Q: The target is Na(+)-translocating NADH-quinone reductase subunit B from an unclassified Marinobacterium.

Target sequence: MKVTIDQLQSQRPKIHELRLKSFECEHYLVQVTTDQGESLVYADNGKPALFRSQLAAKFPFKGLEVARATLEHQSTYNEMIGLDVGSVEPLVVDISLPDADLS

Starting binder: QVFRFEFIVPYKNDKEYTNIAVAFVFFIMALERRLARKGGSSDPEVDLSIEEDNGNIRITVETPNDPEEQRKIRRFFERLRRRQ

In silico complex, binder last:
Amino acid sequence: MKVTIDQLQSQRPKIHELRLKSFECEHYLVQVTTDQGESLVYADNGKPALFRSQLAAKFPFKGLEVARATLEHQSTYNEMIGLDVGSVEPLVVDISLPDADLS
Amino acid sequence: QVFRFEFIVPYKNDKEYTNIAVAFVFFIMALERRLARKGGSSDPEVDLSIEEDNGNIRITVETPNDPEEQRKIRRFFERLRRRQ
């Protein structure tokens, strides 16, 4: 499922989890979990929204109801698509909510 | 000179859709970085499009003509098709 930043900002659903997906600690994609399920966040240009920092990734979600924010580190592409089953689990940690930064 | 790849991949649910999309974005981003290092340019001609169509993901990749990177793209798709 995909959802755009504009859709989230206009519909303002409760976000049960805002999960930042990190590759090499340099680039971030965002997954949201709402009552409608899990969705990958897209930019308004039709491409997955790609951010260069955690702060940048959280910024569009300021003012929305976010119950939990997490950071997931990916170790390999194969793990993302399930080829390295049982070799390495992704590291997922809680991080500050978007509104916990100066808003 | 830009090479265009189009791949159609089925998915069963929203979780699988997201996993495939995320993997491709990060794979293409890594590819873009390697091309930038090779060419000495900070802005190589790489484009990624992800569209969904009734249970399938259509992935379009446009890249400079680089045989090594093209081989990596094909290899990644082979692994994706065998993920079951």

A: All structures and binding outcomes here come from a prediction model, not from measurement.

Q: What do R33→T in the binder's first helix and L48→A in its second strand do?

A: The modelled interface deteriorates, so the starting binder remains the working design. R33 forms salt bridges with target E24 and E26, which short, uncharged threonine cannot replace. A48 gives up a faint contact with target K47, and neighbouring binder D47 loses its salt bridge to that lysine.

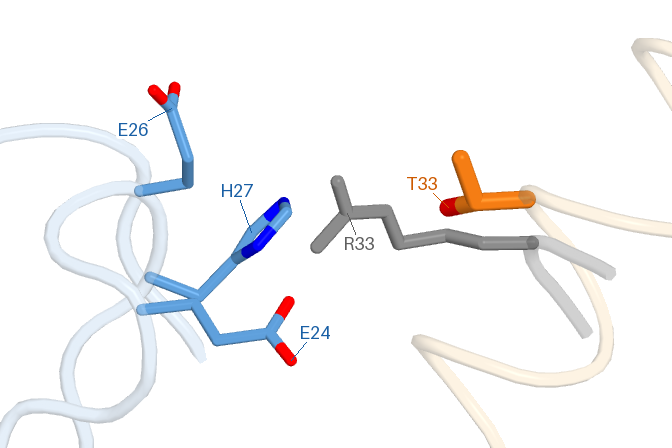
R33→T near target E24, E26 and H27, with the old side chain gray, the new one orange and target residues blue. The close-ups each come from a single predicted structure, whose polar contacts are dashed; the text counts only contacts that most of the models share.

Q: What about Y17→F and V22→T, both in the first helix?

A: Computed binding goes up, and both changes enter the working design. Position 17 loses its hydrogen bond to target Y42 but stays against M1. Position 22 keeps target K21 and L29, trading L40 for M80. Binder I50 gains a backbone hydrogen bond to target Y42, and binder E51 a salt bridge with target K2, so better seating of the second strand may explain the gain.

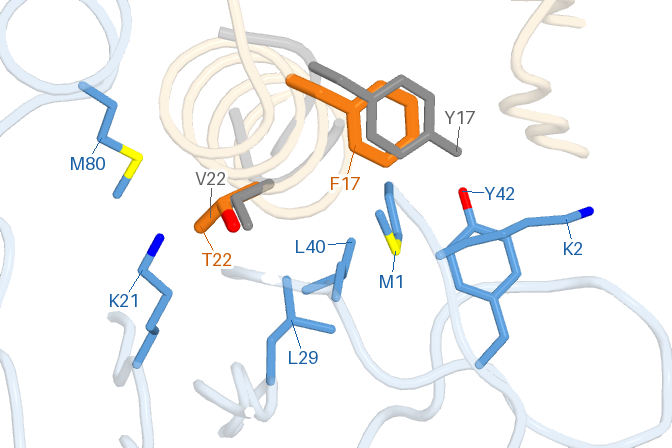
Y17→F and V22→T among target M1, K21, L29, Y42 and M80.

Q: And V25→A in the first helix, with E52→Y in the second strand?

A: The pair is predicted to be severely damaging and is dropped. The model cannot place this binder reliably, so its new contacts are unknown. Alanine may leave a gap where V25 meets target L29 and P48, and tyrosine may disrupt E52's hydrogen bond to the target M1 backbone.

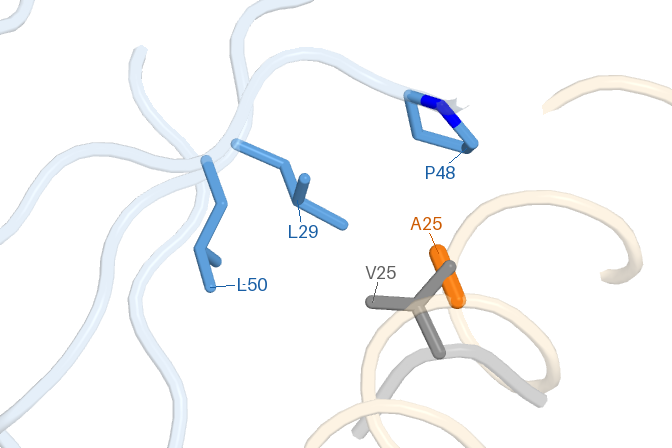
V25→A beside target L29, P48 and L50.

Q: How do T18→Q in the first helix and F76→L in the second fare?

A: Computed binding falls sharply, and neither is kept. Q18 adds hydrogen bonds to the backbone of target M1, E38 and L40, but binder D14 loses its own to M1. F76 rests against target Y77 and I81, whereas leucine only grazes I81. The new polar contacts apparently do not offset the losses.

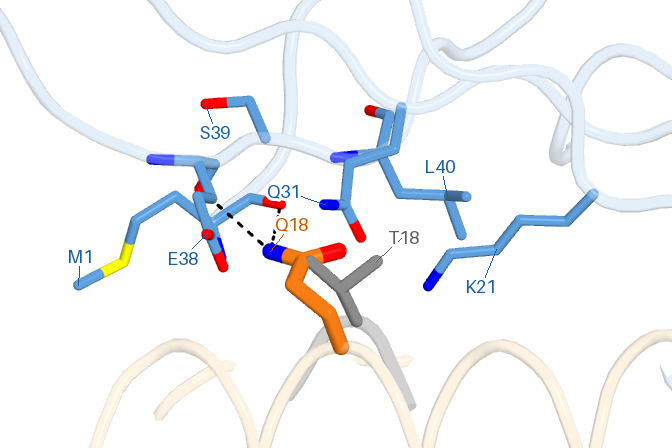
T18→Q near target M1, Q31, E38, S39 and L40.

Q: What happens with T18→V and M29→L in the first helix?

A: The modelled interface improves greatly, and both are carried forward. Valine, shaped like threonine but nonpolar, keeps target Q31 and L40 and adds S39. Binder M29 meets only target H27, while leucine also reaches F23 and L50. Better hydrophobic packing is the likely reason, though the changes' shares cannot be separated.

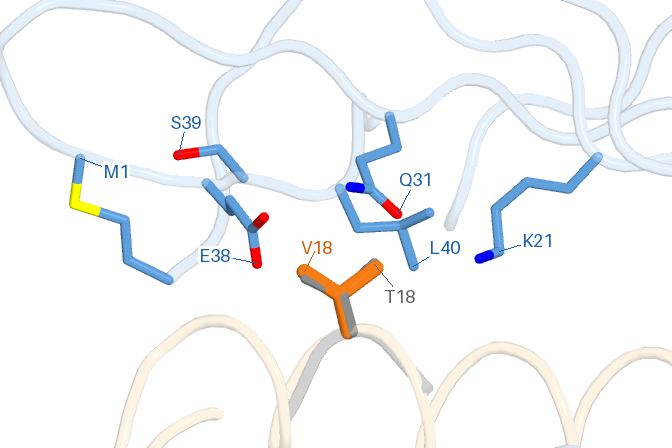
T18→V beside target Q31, S39 and L40.

Q: What of F27→L in the first helix and L48→D in the second strand?

A: The modelled interface deteriorates badly, so the working design stands. F27 lies against target Y77, but leucine merely brushes Y77, M80 and I81. D48 remains marginal to target K47 despite its opposite charge, and the binder's D47 salt bridge and I50 backbone hydrogen bond vanish. Both aromatic packing and the strand's seating seem to suffer.

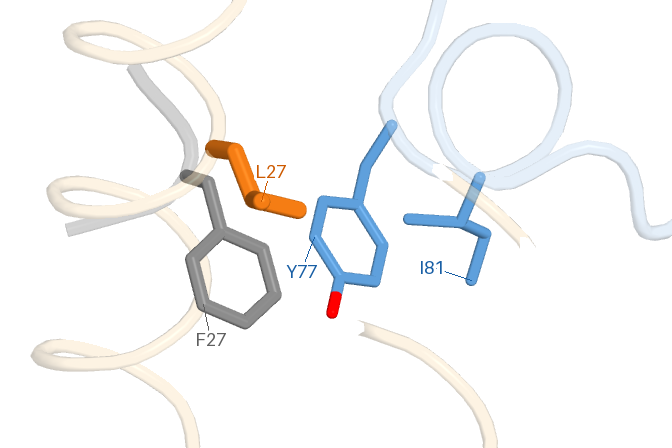
F27→L near target Y77 and I81.

Q: Suppose the first helix takes A23→M and L29→Y?

A: Computed binding goes down, and the candidate is set aside. Alanine sits against target M80, which the longer methionine hardly meets. Tyrosine keeps target F23 and hydrogen-bonds to H27 but loses L50. The smaller residues may simply fit these spots better.

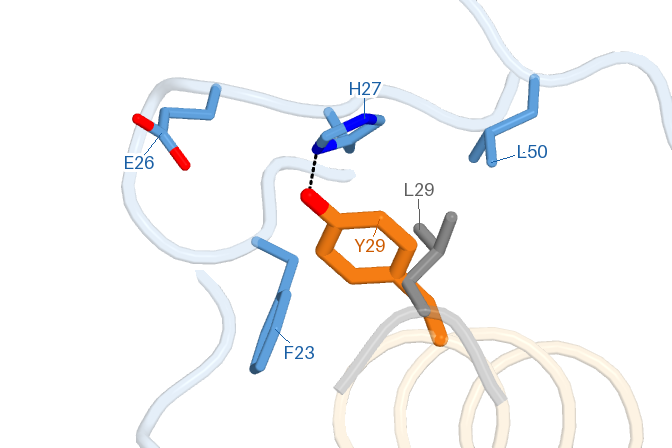
L29→Y among target F23, E26, H27 and L50.

Q: What does R34→F do, alone in the first helix?

A: It is predicted to be highly damaging and is discarded. Neither side chain makes lasting contact with the target, and binder R83 even gains a salt bridge with target D84. The contacts do not explain this result.

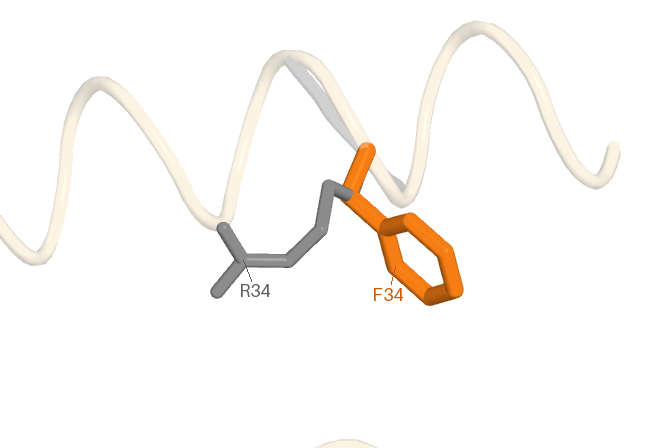
R34→F, with no target residue close enough to draw.

Q: And D14→S in the first helix, with R83→G in the second?

A: These are predicted to be tolerated, without a gain, so the working design stays. Serine exchanges aspartate's hydrogen bond to the target M1 backbone for bonds to E38, plausibly an even trade. R83 only skims target I81 and L83, so glycine has little contact to lose.

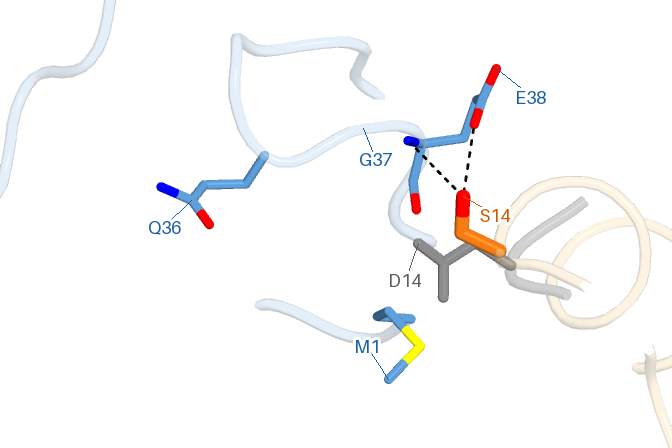
D14→S near target M1, Q36, G37 and E38.

Q: How about V25→L and F26→V, neighbours in the first helix?

A: Computed binding drops steeply, and both are rejected. Leucine keeps target L29 and P48 but loses L50. F26 spans target K21, S22, F23, L29 and M80; valine holds F23 and M80 and picks up Y77, but lets go of the rest. It is probably too small to fill the ring's place.

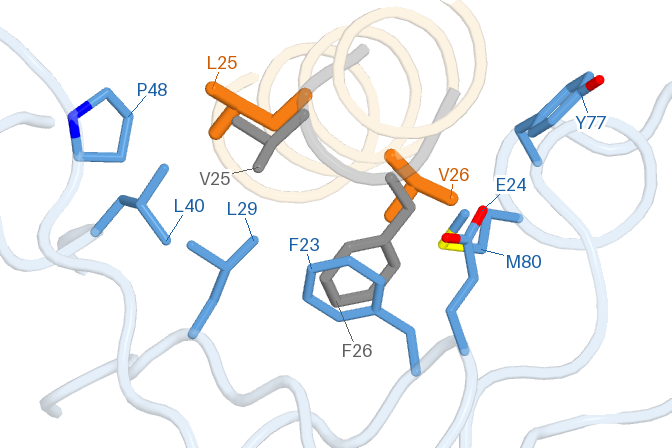
V25→L and F26→V among target F23, L29, P48, Y77 and M80.

Q: What about P44→A, in a binder loop?

A: Computed binding is essentially unchanged, and proline stays. Neither residue has a persistent contact with the target, which is consistent with the lack of effect.

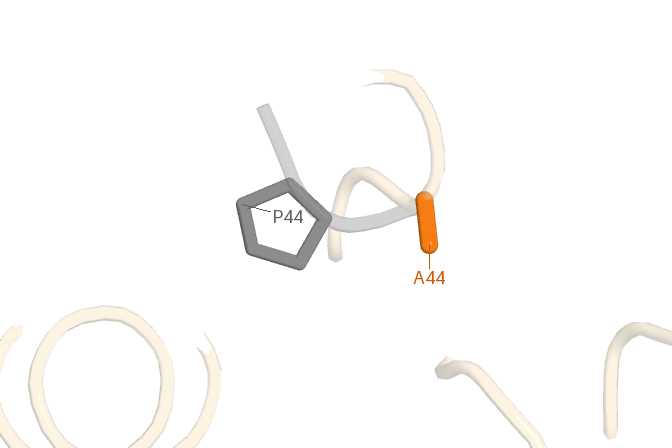
P44→A, with no target residue near enough to show.

Q: What comes of D14→V and L29→F in the first helix?

A: The modelled interface deteriorates markedly, and neither is adopted. Valine still meets target M1 and E38, but its side chain cannot hydrogen-bond. Phenylalanine retains target H27 and L50 while losing F23. Like tyrosine, it covers less of this patch than leucine, suggesting that a ring fits poorly.

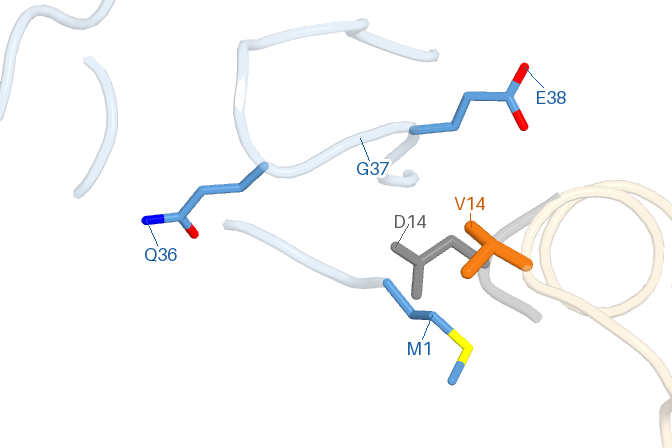
D14→V beside target M1, Q36, G37 and E38.

Q: And L48→Y by itself, in the second strand?

A: It is predicted to be advantageous and joins the working design. Leucine only brushes target K47, whereas tyrosine extends to P48 and L50 as well. The ring may help cover the rim of that hydrophobic patch, but such light contacts make the explanation tentative.

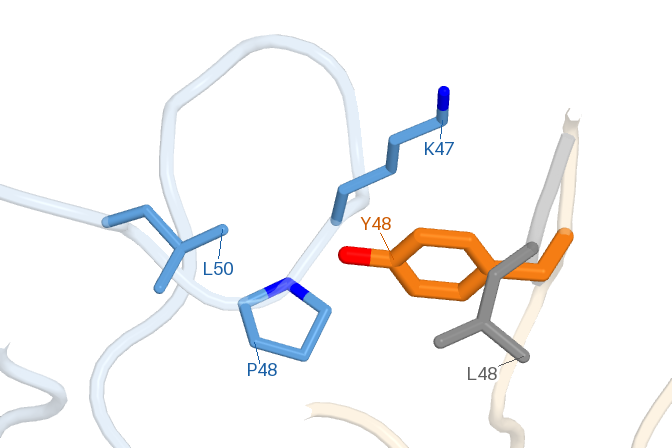
L48→Y near target K47, P48 and L50.

Q: What if D14→S is paired with K72→L in the second helix?

A: Computed binding goes down, so both are left out. Serine again hydrogen-bonds to target E38 but now leaves M1 entirely. Position 72 does not engage the target with either side chain, yet binder L80 loses target I81. Since D14→S was tolerated in another pairing, an indirect effect of K72→L is possible.

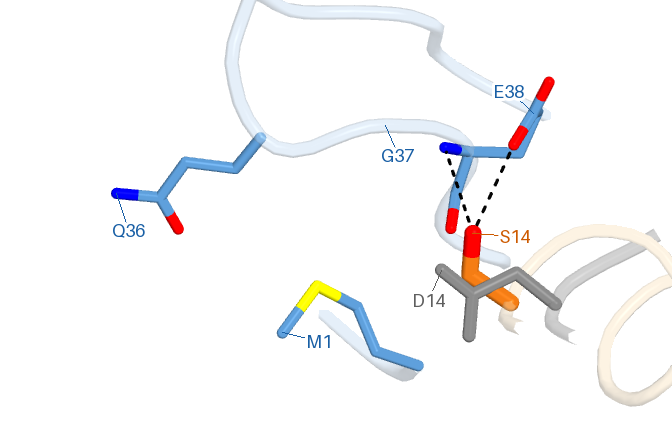
D14→S with target M1, Q36, G37 and E38.

Q: How does V25→F in the first helix do with F76→L in the second?

A: The combination is predicted to be very damaging and is not retained. F25 meets the same target L29, P48 and L50 as valine, while position 76 moves from target Y77 to I81. Binder D14, D47 and I50 lose their polar links to target M1, K47 and Y42, respectively, perhaps because the extra bulk at 25 displaces the binder.

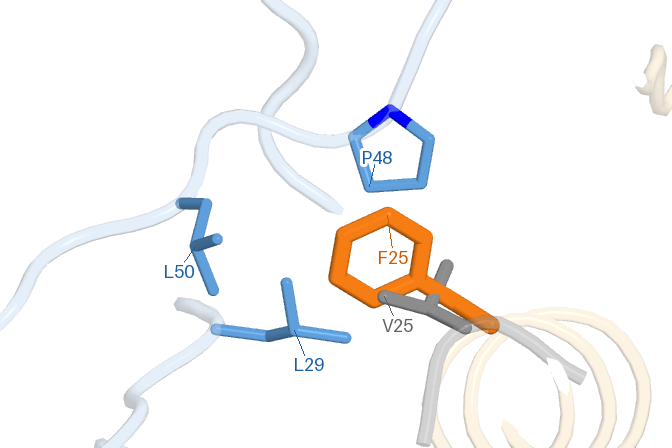
V25→F against target L29, P48 and L50.

Q: And D14→S with F76→N, in the first and second helices?

A: The modelled interface deteriorates, leaving the working design as it is. Serine hydrogen-bonds to target E38 instead of M1. Asparagine abandons target Y77 for E79, M80 and I81, hydrogen-bonding to the M80 backbone, while binder A23 and F26 lose M80. As with leucine at 76, losing Y77 may be part of the cost.

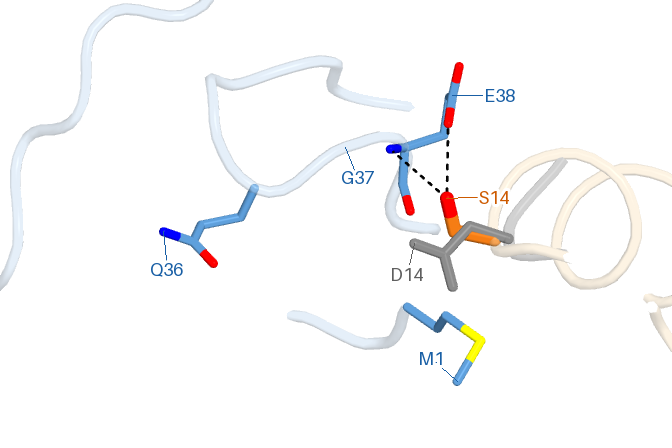
D14→S alongside target M1, Q36, G37 and E38.

Q: Which design comes out best, and what does this target want?

A: The best carries Y17→F, T18→V, V22→T, M29→L and L48→Y. Its modelled interface is confident, and its predicted binding is far better than the starting binder's.

Best design: QVFRFEFIVPYKNDKEFVNIATAFVFFILALERRLARKGGSSDPEVDYSIEEDNGNIRITVETPNDPEEQRKIRRFFERLRRRQ

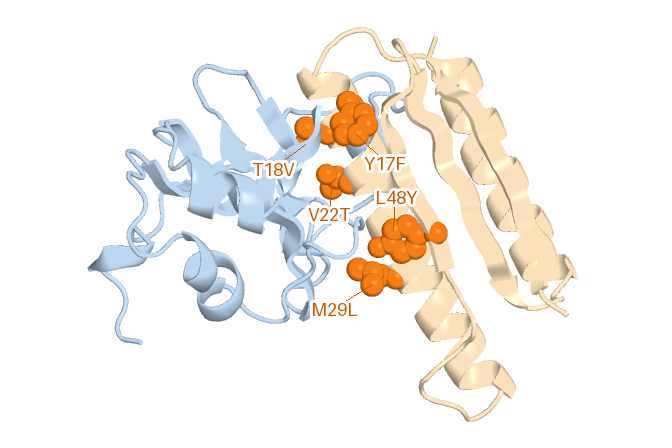
The final complex, with the target pale blue, the binder pale orange and side chains that differ from the start as orange spheres.

The predictions favor a closely fitted, largely hydrophobic first helix. Binder F26 spreads its ring across target K21 to F23, L29 and M80. Around it, the favored residues are compact: V18 against target L40, T22 and A23 against M80, V25 against L29 and P48, and binder L29 against F23, H27 and L50. Aromatics are preferred at binder 17, beside target M1, at 27 and 76, near Y77, and at 48, near P48.

Polar contacts border this core: binder D14 hydrogen-bonds to target M1 and the I50 backbone to Y42, while binder R33, D47 and E51 pair with target E24, K47 and K2, respectively.

The predictions argue against resizing binder V25, placing rings at 29 or 34, shrinking F26, F27 or F76, and trading close packing for extra hydrogen bonds. Most of these lessons come from paired changes, so only the gain from L48→Y and the loss from R34→F can be assigned to a single change.